# Swapping side chains on a minibinder for an HTH hxlR-type protein

The target is an HTH hxlR-type domain-containing protein from Gammaproteobacteria.

Target sequence: MIQVLAPKTLGQIHMLKCNLPSCGVARFLILLDGPWATLIVRELLRGPQRFSELRTSLTGISAHTLTHRLRRFEKSGLVMRTAYAETPPKVIYELTELGKSLEPILLTMNNWGQNIPDDVLRSAIVNDNEM

Starting binder: REFTEEEEARIERLLERLEEAYDEPARELFREWAEANGVEFTLRSFARAFLSDDDFNDYLAAYPDLIDYDALLDAFDDEEAELLLAYAKQQ

The predicted pose of the binder on its target:
Amino acid sequence: MIQVLAPKTLGQIHMLKCNLPSCGVARFLILLDGPWATLIVRELLRGPQRFSELRTSLTGISAHTLTHRLRRFEKSGLVMRTAYAETPPKVIYELTELGKSLEPILLTMNNWGQNIPDDVLRSAIVNDNEM
Amino acid sequence: REFTEEEEARIERLLERLEEAYDEPARELFREWAEANGVEFTLRSFARAFLSDDDFNDYLAAYPDLIDYDALLDAFDDEEAELLLAYAKQQ
């Protein structure tokens, strides 16, 4: 029935959109928000990593932040964790196929970012500190 | 580092929340790791290891289903974790 599929009010359409975003970029940001998410994926695109290796590569990330993001990525199916039977156990994080599908996005982000003049970036940093 | 009275009160509440999340399996894993690494077995030493020691975090990652890992992670946010780590590093 058209009445079931065609909402009678603009308010009903608006409420449905507010529950989950329809925008692909907004949906992406639900999974990959914050300053570290894409950088963690970037490191894992280089191959499987231990926790300590990620901490070394991602200078300034706290253990709490890295653990939270890896746990969230694992729960969302972007990252898998494999424990090898050694003494002590060896644990490796790596991207799933879904996680690896982010590679073209990160390449485009990197290419775009490398073409930004340093003055633009310095200005953005100063403006944030003055807010 | 000296802590204000307000910070000291916050640290005490954070330690209480950590202790509630720090269940018996997690205590046993830390006891074994602490013995092997010459680390004192205290709540403070656990906080320091959990919040900053890469080898301990590699060790814990091998046992995610044994401990209530989400309870430990959700006990505090990043700002709270920084404050608690600053306390745990003293002495």

Nothing here was measured in the lab: every structure and every outcome is a computational prediction.

## Round 1: Positions 63 and 70

Swapping Y to I at position 63 and D to Y at position 70 gives a poorer predicted binder than the starting design. Before the swaps, Y63 on binder helix 4 rests against target P89, and D70 on helix 5 forms salt bridges with target R71 and K75.

The variant cannot be placed on the target with confidence, so its contacts are unknown. Losing a negative charge beside basic residues is a plausible cost, but the missing ring at position 63 could also matter. The starting design remains the running best.

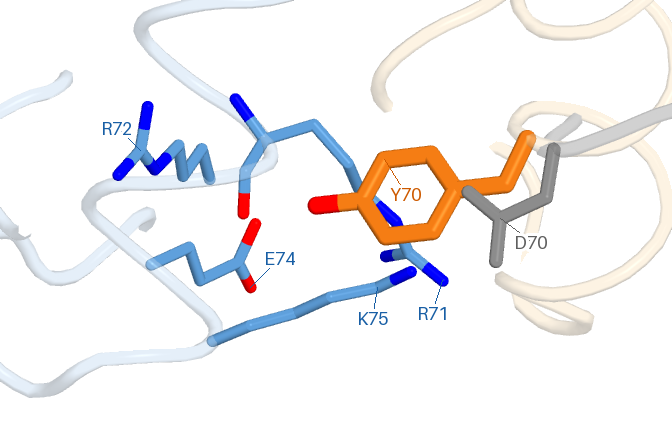
D to Y at position 70, overlaid on the earlier pose, with the old side chain in gray, the new one in orange and target R71, R72, E74 and K75 in blue. These views use one predicted model apiece and draw its polar contacts as dashes; the discussion ignores those that don't recur across predictions.

## Round 2: Position 50

With F to Y at position 50, the design is a comparable predicted binder. F50, on binder helix 3, only grazes target A63. Tyrosine keeps the aromatic ring, adds a hydroxyl and settles against target H64. That new contact brings no clear benefit, and the swap is not kept.

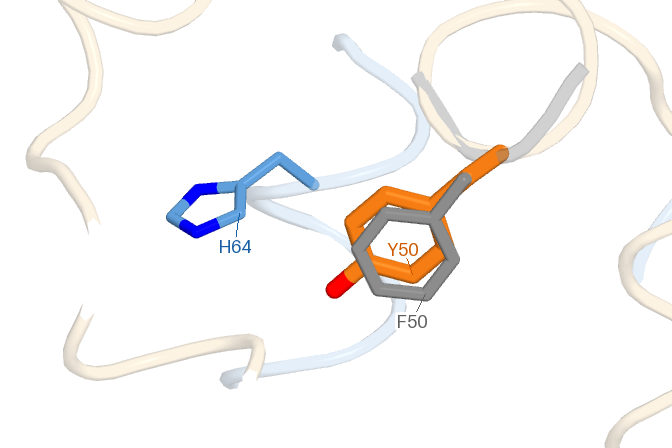
F to Y at position 50, beside target H64.

## Round 3: Positions 58 and 73

D to H at position 58, together with L to F at position 73, makes a poorer predicted binder. D58 on binder helix 4 forms a salt bridge with target R50, lies against target F51, and hydrogen bonds to the F51 backbone and to target S52. On helix 5, binder L73 nestles among target T67, H68 and R71 while its backbone hydrogen bonds to target H64.

No reliable pose emerges for the variant. Both swaps introduce rigid rings, and one removes a negative charge, so either could be responsible. Neither is carried forward.

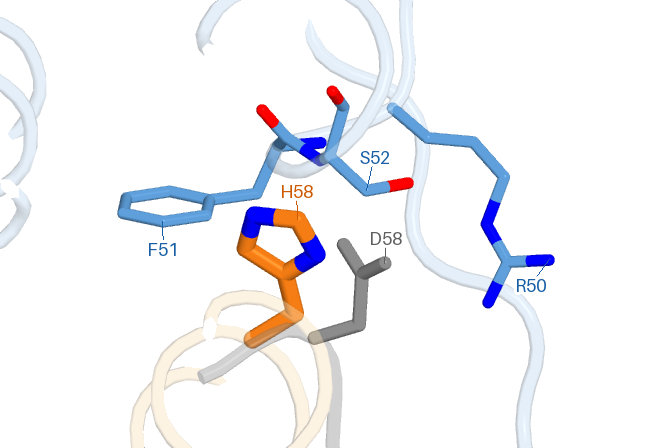
D to H at position 58, overlaid on the earlier pose, with target R50, F51 and S52.

## Round 4: Position 81

A to R at position 81 yields a poorer predicted binder. A81 sits on binder helix 6 with its small methyl side chain against target H64. Where the arginine would go is uncertain, because the modelled complex is unreliable. A long, charged side chain may simply not fit where alanine does, and the running best keeps A81.

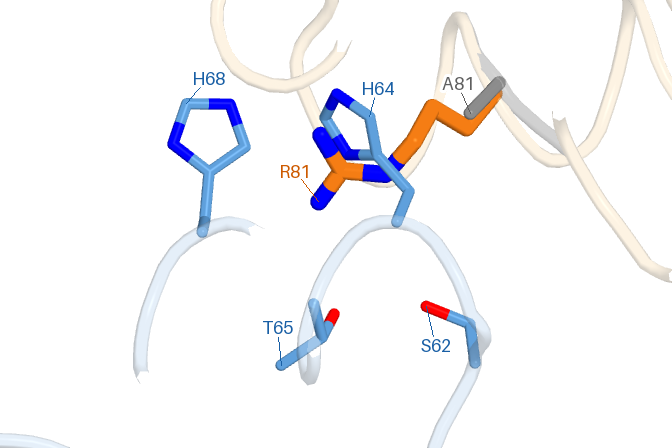
A to R at position 81, overlaid on the earlier pose, with target S62, H64, T65 and H68.

## Round 5: Positions 50 and 73

Pairing F to R at position 50 with L to I at position 73 produces a better predicted binder. Where the phenylalanine hardly reached target A63, binder R50 hydrogen bonds to target H64. Binder I73 retains the packing with target T67, H68 and R71, though the backbone hydrogen bond from this position to H64 disappears.

Other contacts shift too. Binder N57 gains a hydrogen bond to target T67, and binder Y59 meets target P89. Meanwhile, binder D58 loses its hydrogen bond to target S52, and binder Y69 and F76 stop packing against target T67 and H64, respectively. This round alone cannot divide the credit between the swaps. Both enter the running best.

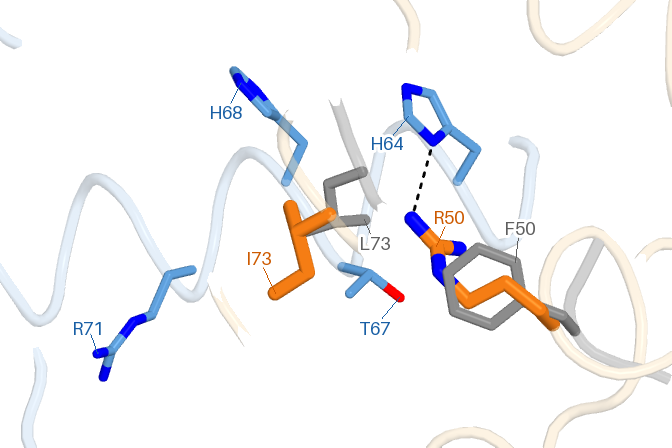
L to I at position 73 and F to R at position 50, with target H64, T67, H68 and R71.

## Round 6: Position 52

After S to Q at position 52, the design is about as good a predicted binder as the running best. This binder loop residue hydrogen bonds to target R55 through its backbone, both before and after the swap. Glutamine offers the same backbone atoms as serine, which probably explains the indifference. Serine stays.

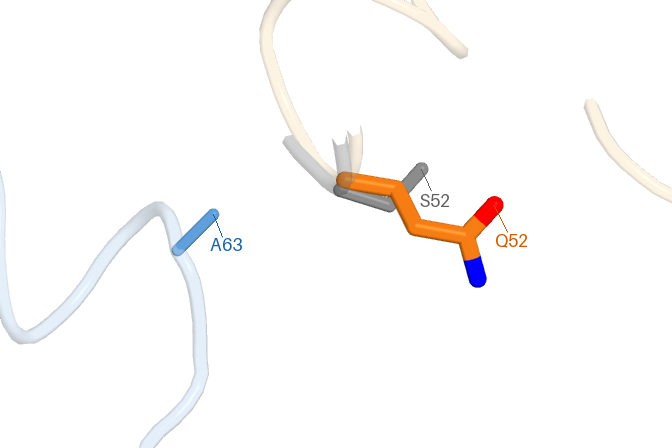
S to Q at position 52, shown with target A63.

## Round 7: Position 54

D to L at position 54 makes a far poorer predicted binder. D54, on binder helix 4, tucks against target F51, S52 and R55 and forms a salt bridge with that arginine.

Leucine branches much as aspartate does but has no charge, and the variant finds no convincing position on the target. The likely lesson is that greasy packing cannot replace the charge pairing here. The running best keeps D54.

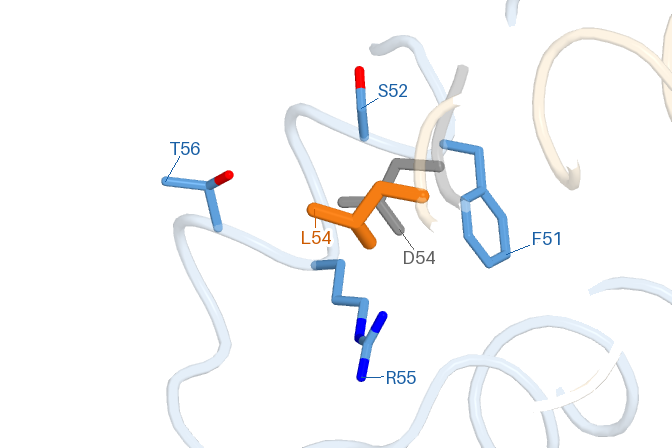
D to L at position 54, with target F51, S52, R55 and T56.

## Round 8: Position 73

Changing I to F at position 73 results in a much poorer predicted binder. The isoleucine fits against T67, H68 and R71 on a target helix, whereas the phenylalanine variant has no trustworthy pose. Its broad, flat ring may be too bulky for this spot. That would also fit round 3, where phenylalanine arrived alongside another swap. I73 is retained.

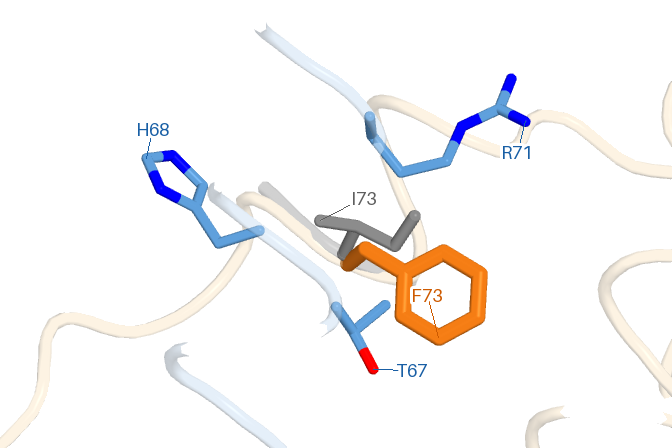
I to F at position 73, with target T67, H68 and R71.

## Round 9: Position 54

With D to I at position 54, the design is a far poorer predicted binder. Isoleucine cannot reproduce the aspartate's salt bridge to target R55, and the structure is too uncertain to show whether any packing with target F51 and S52 survives. Leucine and isoleucine differ in shape yet fare alike, which points toward the lost charge and polarity as the common cause. D54 stays.

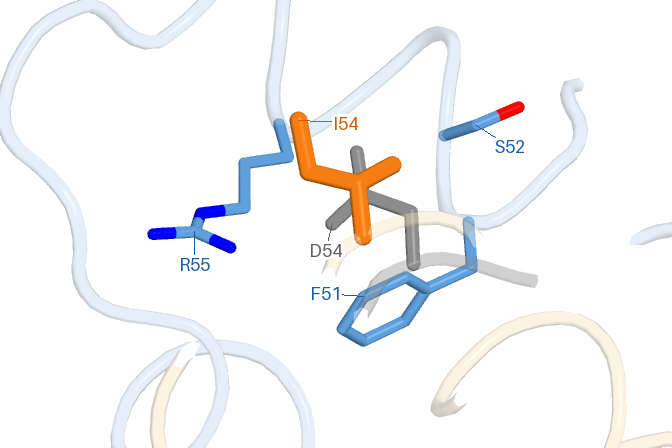
D to I at position 54, with target F51, S52 and R55.

## Round 10: Positions 57 and 63

Combining N to F at position 57 with Y to I at position 63 gives a much poorer predicted binder. Both lie on binder helix 4, where N57 touches target F51 and hydrogen bonds to target T67, and Y63 leans on target P89.

The new contacts cannot be read reliably. Phenylalanine lacks asparagine's hydrogen-bonding amide, and isoleucine lacks the aromatic face that often suits a proline. The position 63 swap also appeared in round 1, but neither round isolates it. The running best is unchanged.

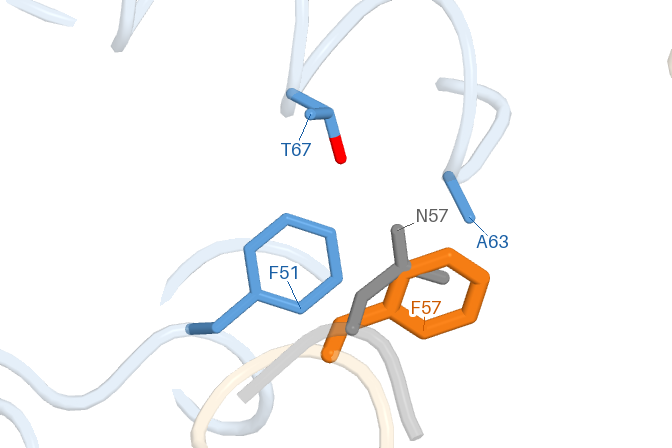
N to F at position 57, with target F51, A63 and T67.

## Round 11: Positions 50 and 58

R to T at position 50 plus D to L at position 58 leaves a far poorer predicted binder. In the running best, binder R50 hydrogen bonds to target H64, and binder D58 forms a salt bridge with the target's own R50.

Threonine may be too short to reach the histidine, and leucine offers no polar group in place of the aspartate. With simultaneous changes and no dependable pose, these explanations cannot be separated. Both swaps are dropped.

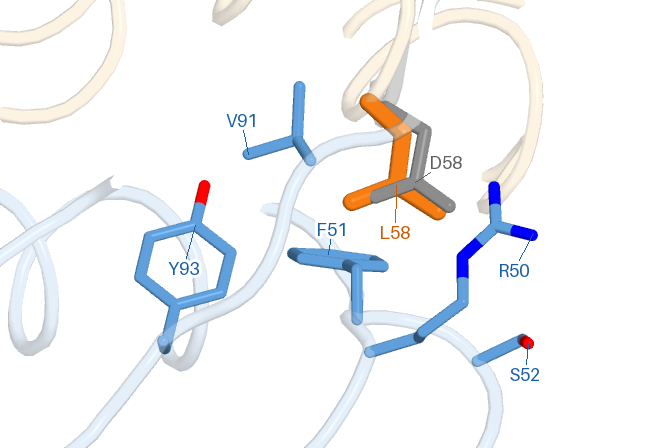
D to L at position 58, overlaid on the earlier pose, with target R50, F51, S52, V91 and Y93.

## Round 12: Position 73

I to M at position 73 turns the design into a much poorer predicted binder. Isoleucine's packing against target T67, H68 and R71 gives way to a complex that cannot be modelled with confidence. Methionine is also hydrophobic, but it is longer, unbranched and more flexible, so this patch seems to care about shape as well as greasiness. The running best keeps I73.

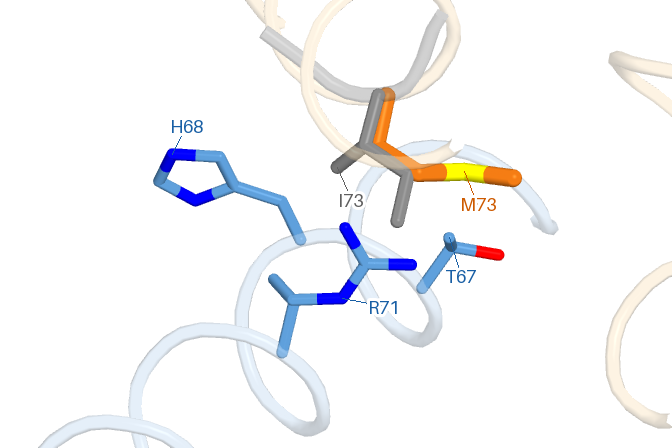
I to M at position 73, with target T67, H68 and R71.

## Round 13: Position 73

Swapping I to L at position 73, which restores the starting residue, gives a poorer predicted binder. Leucine touches target T67, H68 and R71 just as isoleucine does, but the hydrogen bond from binder N57 to target T67 is lost.

Because binder R50 remains, this comparison shows that isoleucine contributes to the round 5 design in its own right. Its branch close to the backbone may seat the helices so that N57 can reach T67, and leucine, methionine and phenylalanine all lack that branch. I73 stays.

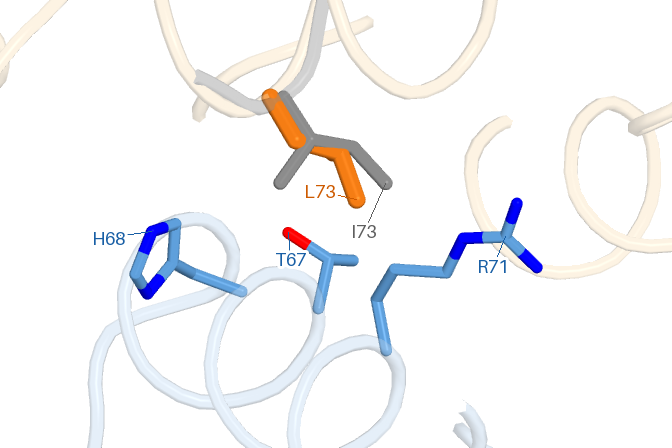
I to L at position 73, with target T67, H68 and R71.

## Round 14: Position 58

D to N at position 58 makes a better predicted binder. The aspartate's salt bridge with target R50 is gone, and the asparagine instead lies against V91, on a target strand, and hydrogen bonds to its backbone.

Asparagine is nearly the same size as aspartate, but its amide can donate hydrogen bonds as well as accept them. A well-aimed backbone contact may be worth more here than the charge pair. Histidine and leucine also removed the charge, but they lack this amide and came with other swaps. N58 joins the running best.

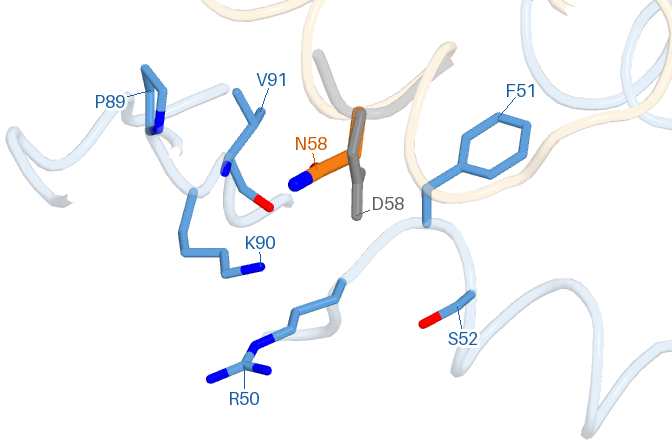
D to N at position 58, with target R50, F51, S52, P89, K90 and V91.

## Round 15: Position 64

With P to A at position 64, the design is a better predicted binder. The proline, in binder helix 4, rests against target R81, while the alanine only brushes it, so the contacts do not explain the gain. One possibility is that alanine, which suits helices and frees the backbone from proline's ring, lets this segment settle more comfortably. A64 is carried forward.

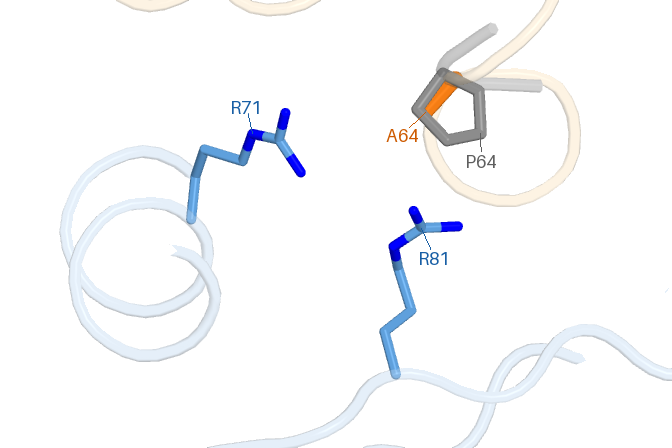
P to A at position 64, with target R71 and R81.

## Round 16: Position 57

N to K at position 57 produces a far poorer predicted binder. The asparagine sits against target F51 and hydrogen bonds to target T67, while the lysine variant has no credible docked arrangement. Lysine may be too long to make the same bond, and it brings positive charge toward an already basic surface. A need for a short polar side chain would also fit the phenylalanine variant of round 10. N57 stays.

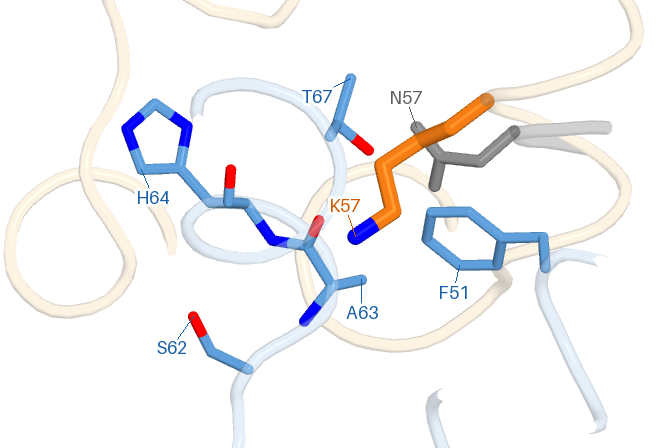
N to K at position 57, overlaid on the earlier pose, with target F51, S62, A63, H64 and T67.

## The final design

The overall best is the design from round 15, a far better predicted binder than the start, with a confidently modelled interface. It carries F to R at position 50, D to N at position 58, P to A at position 64 and L to I at position 73.

Final binder: REFTEEEEARIERLLERLEEAYDEPARELFREWAEANGVEFTLRSFARARLSDDDFNNYLAAYADLIDYDALIDAFDDEEAELLLAYAKQQ

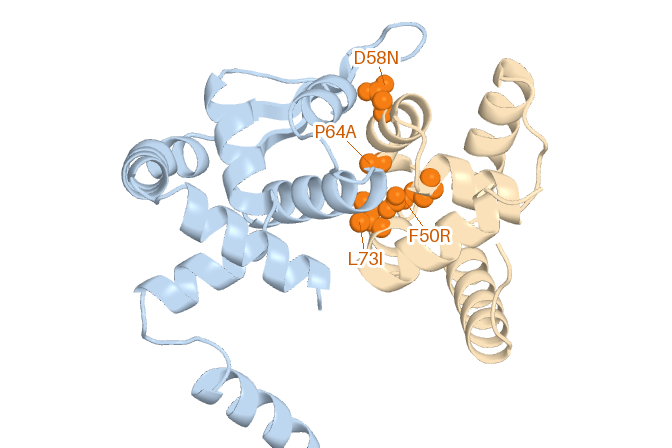
The whole final complex, with the target in pale blue, the binder in pale orange and the side chains that differ from the start as orange spheres.

## What this target wants from a binder

Along binder helix 4, the predictions favor short polar side chains: aspartate at 54 to pair with target R55, asparagine at 57 to hydrogen bond to target T67, and asparagine at 58, which in the final model bonds to the target backbone at P89 and V91. At 64, they prefer alanine to proline despite its lighter contact.

Against the target helix bearing H64, T67, H68 and R71, they favor isoleucine at 73, where even leucine falls short, and a small residue at 81. Arginine at 50 supplies a hydrogen bond to target H64, although its separate benefit is untested. Binder D70 pairs with target R71 and K75, and binder Y63 covers target P89. Both look worth keeping, but neither was changed alone.

The predictions argue against hydrophobic replacements at 54, lysine at 57, aromatic or long flexible side chains at 73, and arginine at 81. Binder position 52, which meets the target through its backbone, appears more forgiving and takes serine or glutamine about equally well.